User: The target is a rhodanese-related sulfurtransferase from Burkholderiaceae.

Target sequence: MIDSLTALQRWYESRCDGVWEHAHGIEVVTLDNPGWKVKLDGATSGKVIDLSIERNESDWISVRATSAEFTGYGGPGNLQELLLLAVEWIDWRATNDEGQSDR

Starting minibinder, 89 residues: GDEAANRLIEGELSEEEFDAFVATPEGKEKMLAGVRIYARMMGNSPAVREFAAEVAGVSGLPAAEISLETMRELHRKQLELQAAYEAQQ

Co-folded model of the target and the binder:
Amino acid sequence: MIDSLTALQRWYESRCDGVWEHAHGIEVVTLDNPGWKVKLDGATSGKVIDLSIERNESDWISVRATSAEFTGYGGPGNLQELLLLAVEWIDWRATNDEGQSDR
Amino acid sequence: GDEAANRLIEGELSEEEFDAFVATPEGKEKMLAGVRIYARMMGNSPAVREFAAEVAGVSGLPAAEISLETMRELHRKQLELQAAYEAQQ
Repeated sequence: MIDSLTALQRWYESRCDGVWEHAHGIEVVTLDNPGWKVKLDGATSGKVIDLSIERNESDWISVRATSAEFTGYGGPGNLQELLLLAVEWIDWRATNDEGQSDR
Repeated sequence: GDEAANRLIEGELSEEEFDAFVATPEGKEKMLAGVRIYARMMGNSPAVREFAAEVAGVSGLPAAEISLETMRELHRKQLELQAAYEAQQ
């Protein structure tokens, strides 16, 4: 298993084609409250995520992701966790099977 | 559930739906948790810091001691700060 930074880097490299990277990419920035924001976009089959976890005032995450865009926030110690969720998001392959929609 | 809490935080509930959601201790805790997370996401302006401190104070109270009026006030303040934050984007 490769680490999350390497996985994200490879994903970005694989997307770059002279056109895609003009409008899409990866953003990792700090929040001044404090914390992290991680944003990826320009996918087509990313995992849909709606996740909000608060373990304490400095250990929390909030992730909203569509098939095309991942946006995650977290506390100052949550960067690795956000990156792992982003990797899960880029590795997701949607399964559209007729027998799986009845739940 | 999570859907109702998300709709509440986004300001999508009617006044009657809001009151019903926060009438229970569980609803109050879910709202307060969402409000705390939103305050952290909106940065660290003086207004956001003051709001975060107010929310932390309310969060330290037993649910039975938190009035509906207090929950309504926190919700209104969160929506105002969220609107101001989004206007800066």

Where does the binder sit?

Reply: It lies against strands carrying the target's acidic D50 and E54, basic R64, and aromatic W60 and Y73, with D32, N33 and E57 in nearby loops. The binder's helix 1 supplies N6 and E10, helix 3 supplies R36, I37, R40 and M41, and the following loop adds N44. All structures and binding effects here are computational judgments from a structure prediction model, not measurements.

User: What does M41F do?

Reply: It is predicted to diminish binding. The binder's M41 rests against target W60 and Y73, whereas the mutant has no reliable placement. A rigid ring may fit there less easily than flexible methionine. The starting design remains the incumbent.

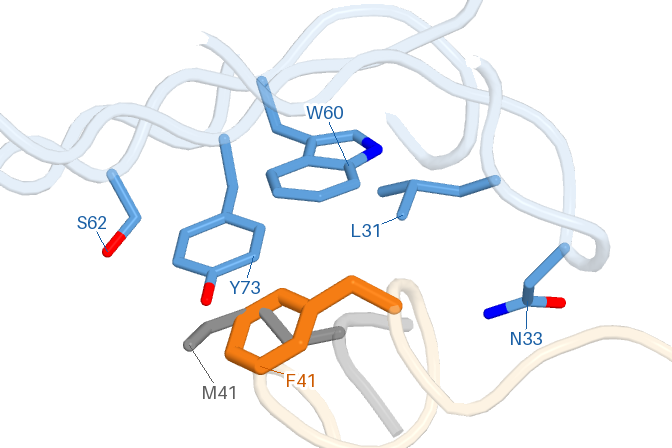
M41F, with the old side chain gray, the new one orange, and target residues including W60 and Y73 blue. Dashes in these pictures mark polar contacts in a single prediction; a bond that most other predictions lack is treated as absent in the text.

User: And R36D with A39V?

Reply: Computed binding goes down. In helix 3, R36 forms a salt bridge with target E54, while A39 only grazes target N33. The mutant's binding mode is uncertain. Aspartate facing glutamate would plausibly repel, though valine may also contribute.

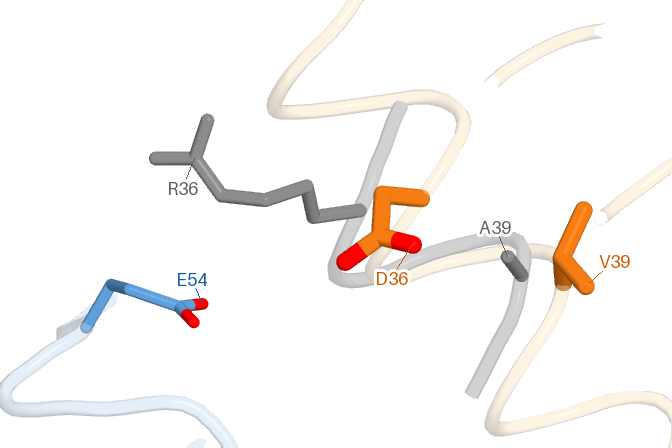
R36D and A39V, with target E54.

User: What about A39L with K77E?

Reply: The pair is predicted to be harmless but brings no gain, so it is not kept. Leucine skims target N33 just as alanine does, and position 77 in helix 5 has no lasting target contact with either charge. Elsewhere, binder N6 picks up contact with target R64.

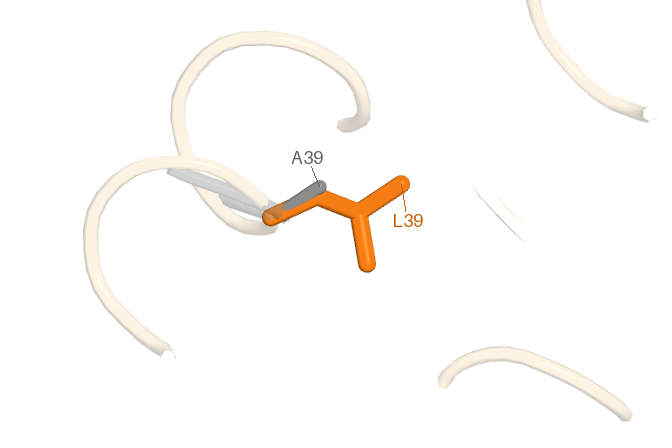
A39L, with no target residue near enough to draw.

User: How does Y85W fare?

Reply: This mutant is predicted to bind much more tightly and becomes the incumbent. Tyrosine at this helix 5 position makes no steady contact, but tryptophan lies against target Y73, probably because its larger ring system spans the gap. Binder N6 also settles against target D50, while binder R40 and N44 lose contacts with target N33.

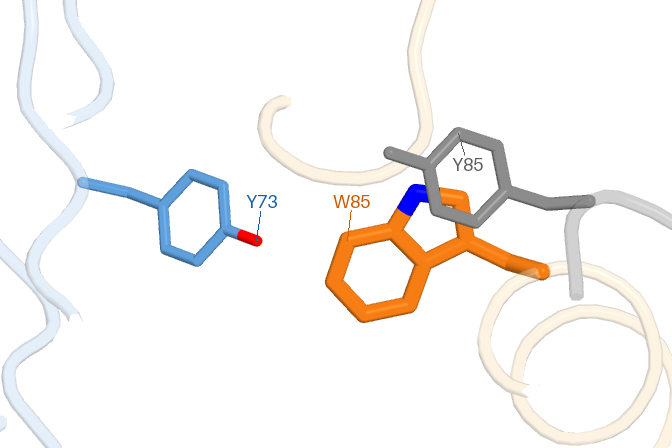
Y85W, with target Y73.

User: What happens with R40Q?

Reply: Computed binding drops sharply. The binder's R40 forms a salt bridge with target E54, hydrogen-bonds to the backbone of E57, and leans on E57 and W60. With glutamine, no dependable pose emerges, suggesting that arginine's charge and reach matter.

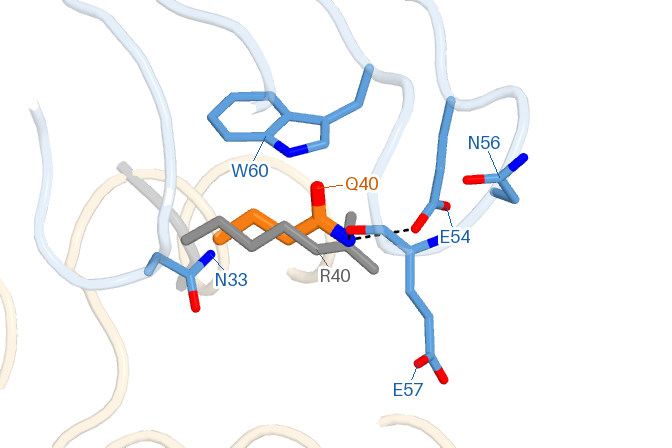
R40Q, with target residues including E54, E57 and W60.

User: And W85Q?

Reply: It is predicted to be very harmful. The ring that meets target Y73 is gone, and the binder cannot be placed with confidence. A smaller, polar amide is probably a poor substitute for that broad aromatic surface.

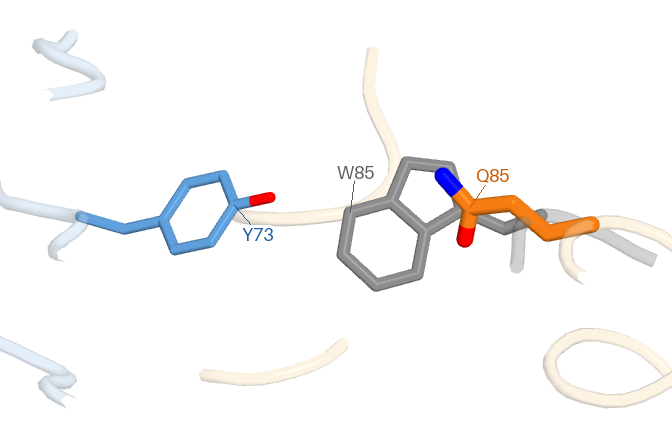
W85Q, with target Y73.

User: What of I37V together with R40L?

Reply: The mutant is predicted to bind far more weakly. Valine shortens the side chain touching target E54 and W60, while leucine cannot reproduce arginine's salt bridge or hydrogen bond. The resulting pose is uncertain, and the two effects cannot be separated.

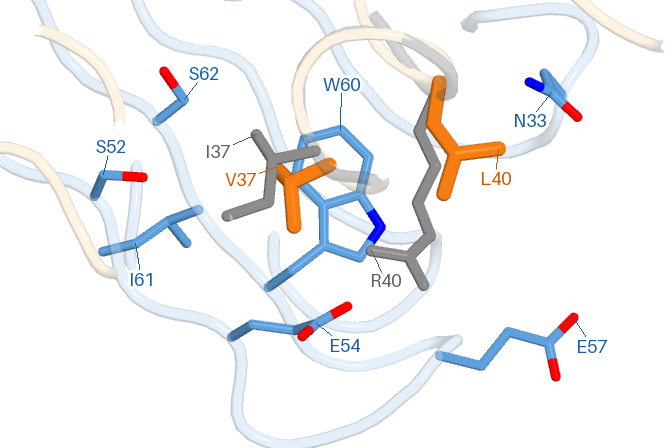
I37V and R40L laid onto the earlier design's pose, with target residues including E54, E57 and W60.

User: What does M41H give?

Reply: A large fall in computed binding. Methionine's packing against target W60 and Y73 gives way to an unresolved interface. Histidine is both rigid and polar, which may suit those aromatic faces poorly.

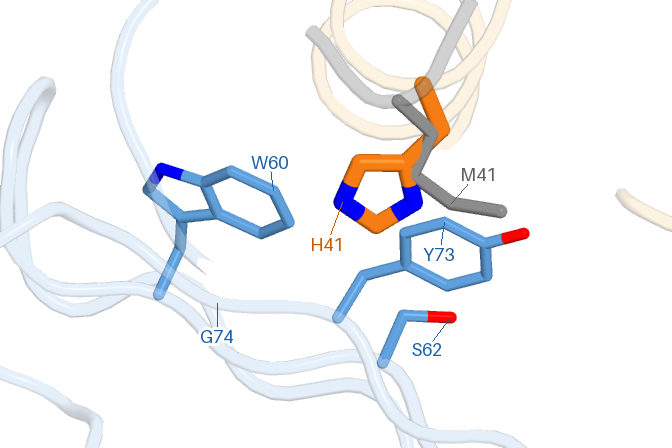
M41H laid onto the earlier design's pose, with target W60, S62, Y73 and G74.

User: How about I37Y with N44Q?

Reply: Together they are predicted to diminish binding greatly. In the incumbent, I37 sits against target E54 and W60, and loop residue N44 against target D32. The mutant has no trustworthy pose. Both replacements are larger, so crowding at either position is possible.

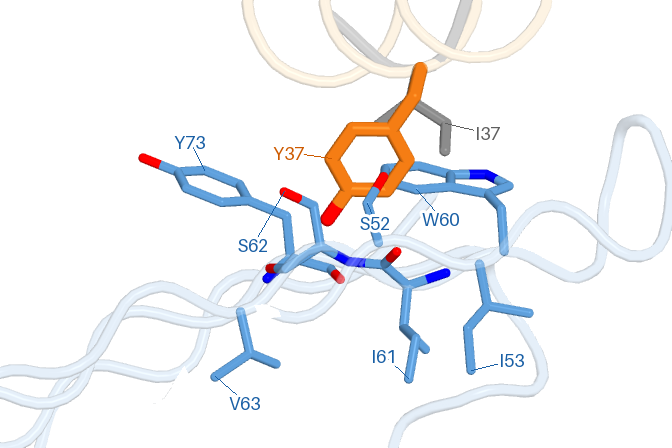
I37Y laid onto the earlier design's pose, with target residues including S52, W60 and S62.

User: And M41A?

Reply: Computed binding goes down steeply. Alanine leaves only a methyl group where methionine reaches target W60 and Y73, and the model finds no convincing arrangement. The position seems to need enough nonpolar bulk to meet both rings.

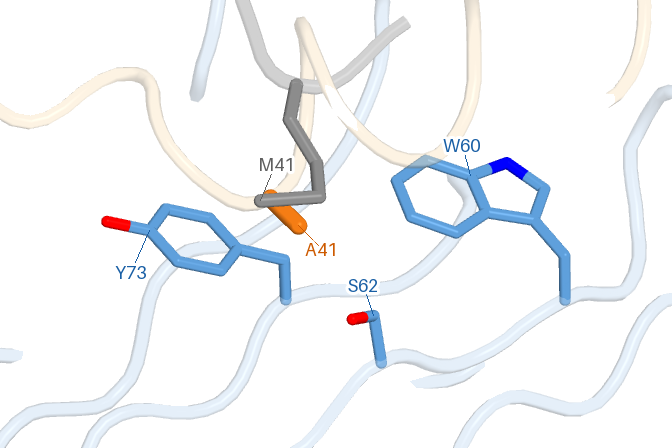
M41A, with target W60, S62 and Y73.

User: What about E10R with M41I?

Reply: The pair is predicted to boost binding, and both join W85 in the incumbent. Binder E10 pairs with target R64, whereas R10 forms a salt bridge with target D50 and lies against R64 despite their like charges. I41 retains the packing on target W60 and Y73, consistent with a preference for a medium-sized aliphatic chain. Binder N44 gains a hydrogen bond to target N33 as binder A39 loses one, and W85 loses its contact with target Y73. Neither mutation can take the credit alone.

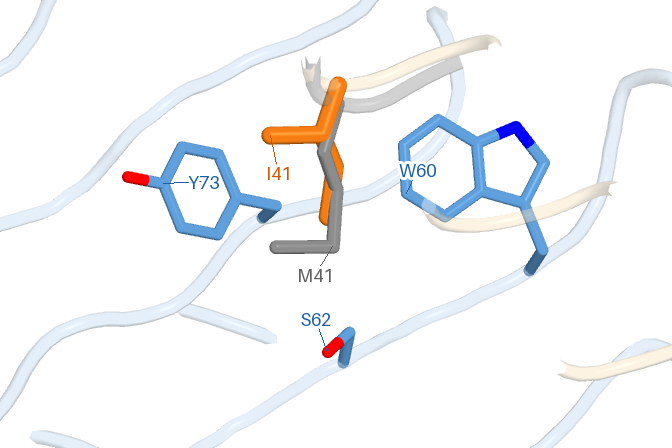
M41I, with target W60, S62 and Y73.

User: What do G1K and N6K do?

Reply: They are predicted to be harmful. The binder's G1 only brushes target D50, and K1 makes no lasting contact. K6 still touches D50 and bonds to its backbone, but lacks asparagine's hydrogen bond to the side chain. That loss may matter, and neither lysine forms a compensating salt bridge.

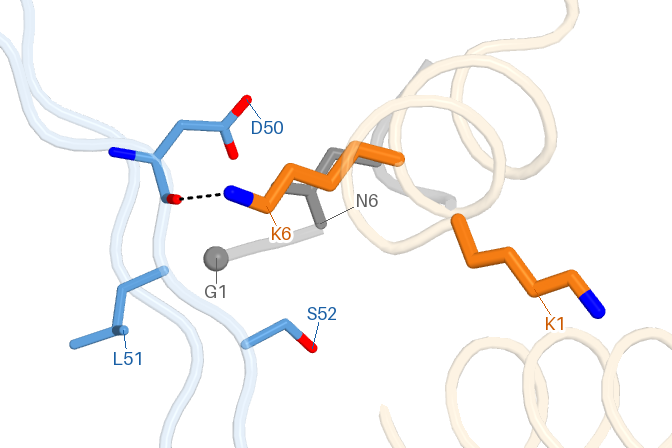
G1K and N6K, with target D50, L51 and S52.

User: How does R40W compare?

Reply: It is predicted to bind much more weakly. Tryptophan touches target N33, E54, E57 and W60 and makes a backbone hydrogen bond with N33, but forfeits the E54 salt bridge and the bond to E57's backbone. Binder G43 and N44 also lose hydrogen bonds to target N33, though N44 gains one with D32. Extra packing apparently cannot replace those polar interactions.

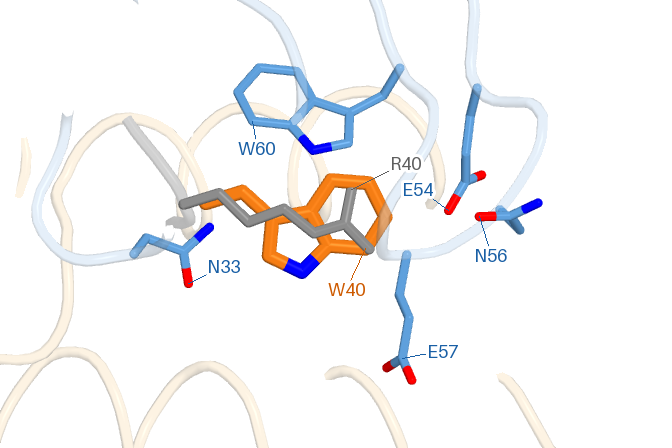
R40W, with target N33, E54, N56, E57 and W60.

User: And R40Q combined with N44H?

Reply: Computed binding goes down. Q40 keeps the bond to target E57's backbone and both touches and hydrogen-bonds to W60, but has no salt bridge to E54. H44 keeps a hydrogen bond to target N33 and trades packing on D32 for a backbone hydrogen bond. The lost charge is a likely cause, given the other position 40 mutants, although histidine's share is unknown.

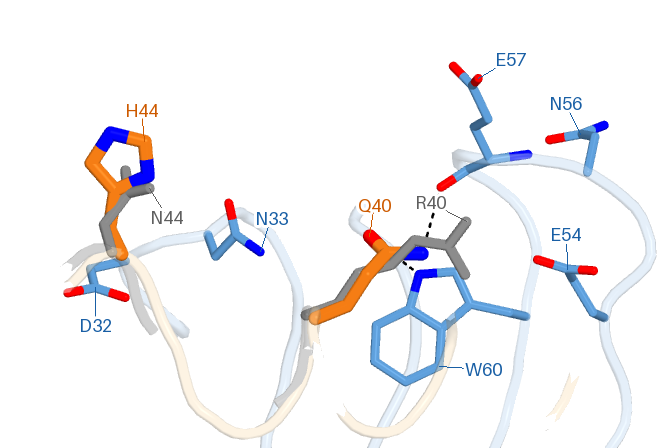
R40Q and N44H, with target residues including D32, N33, E54 and W60.

User: What about M42R with E50D on the binder?

Reply: This mutant is predicted to bind more weakly. Neither position 42 in helix 3 nor position 50 in helix 4 steadily touches the target, before or after, so the contacts do not explain the result.

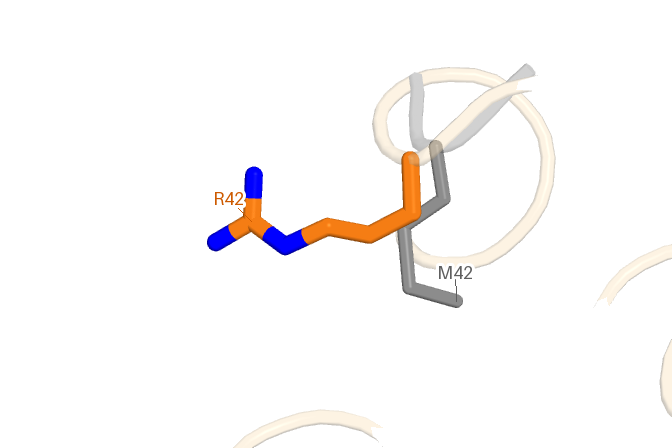
M42R, with no target residue near enough to draw.

User: And Y38Q?

Reply: It is predicted to be helpful and is carried forward. Tyrosine at this helix 3 position has no stable target contact, while glutamine lightly brushes target S62 and R64. Binder R40 loses its bond to the backbone of target E57. A smaller polar side chain may sit more comfortably here, but such faint contacts leave the gain largely unexplained.

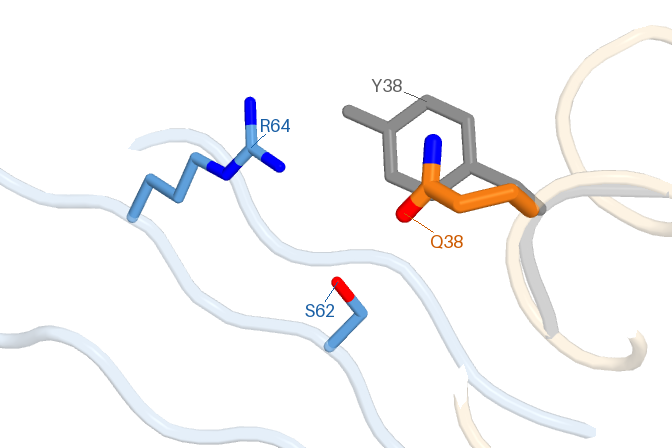
Y38Q, with target S62 and R64.

User: Which design ranks highest overall?

Reply: The one carrying E10R, Y38Q, M41I and Y85W. It has a confidently modelled interface and is predicted to bind far more tightly than the start.

Final sequence: GDEAANRLIRGELSEEEFDAFVATPEGKEKMLAGVRIQARIMGNSPAVREFAAEVAGVSGLPAAEISLETMRELHRKQLELQAAWEAQQ

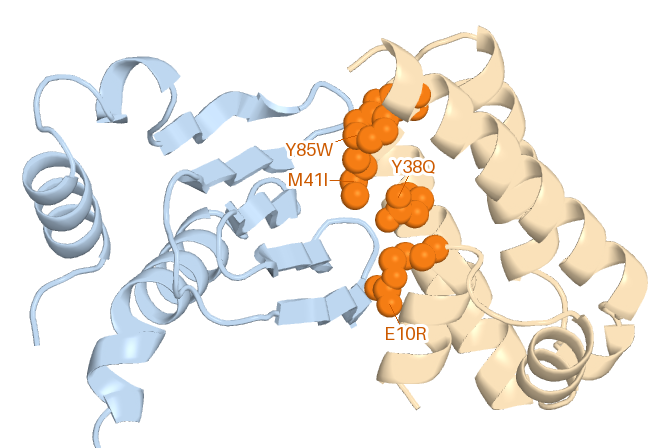
The final complex, with the target pale blue, the binder pale orange, and side chains that differ from the start as orange spheres.

User: So what does this target want from a binder?

Reply: The predictions favor an aliphatic center bordered by positive charges. On helix 3, isoleucines at 37 and 41 cover target W60, with I41 also reaching Y73. Arginines at 36 and 40 pair with target E54, and the evidence is strongest for R40. At the edges, binder N6 and R10 engage target D50, while the G43 and N44 loop hydrogen-bonds to target N33 and, through N44, D32. Glutamine is favored at 38 and tryptophan at 85, although W85's contact with target Y73 does not persist in the final model.

The predictions argue against removing the charge at 40, putting phenylalanine, histidine or alanine at 41, or using glutamine at 85. An acid at 36, a resized side chain at 37 and lysine at 6 also look unfavorable, but each appears only alongside another mutation.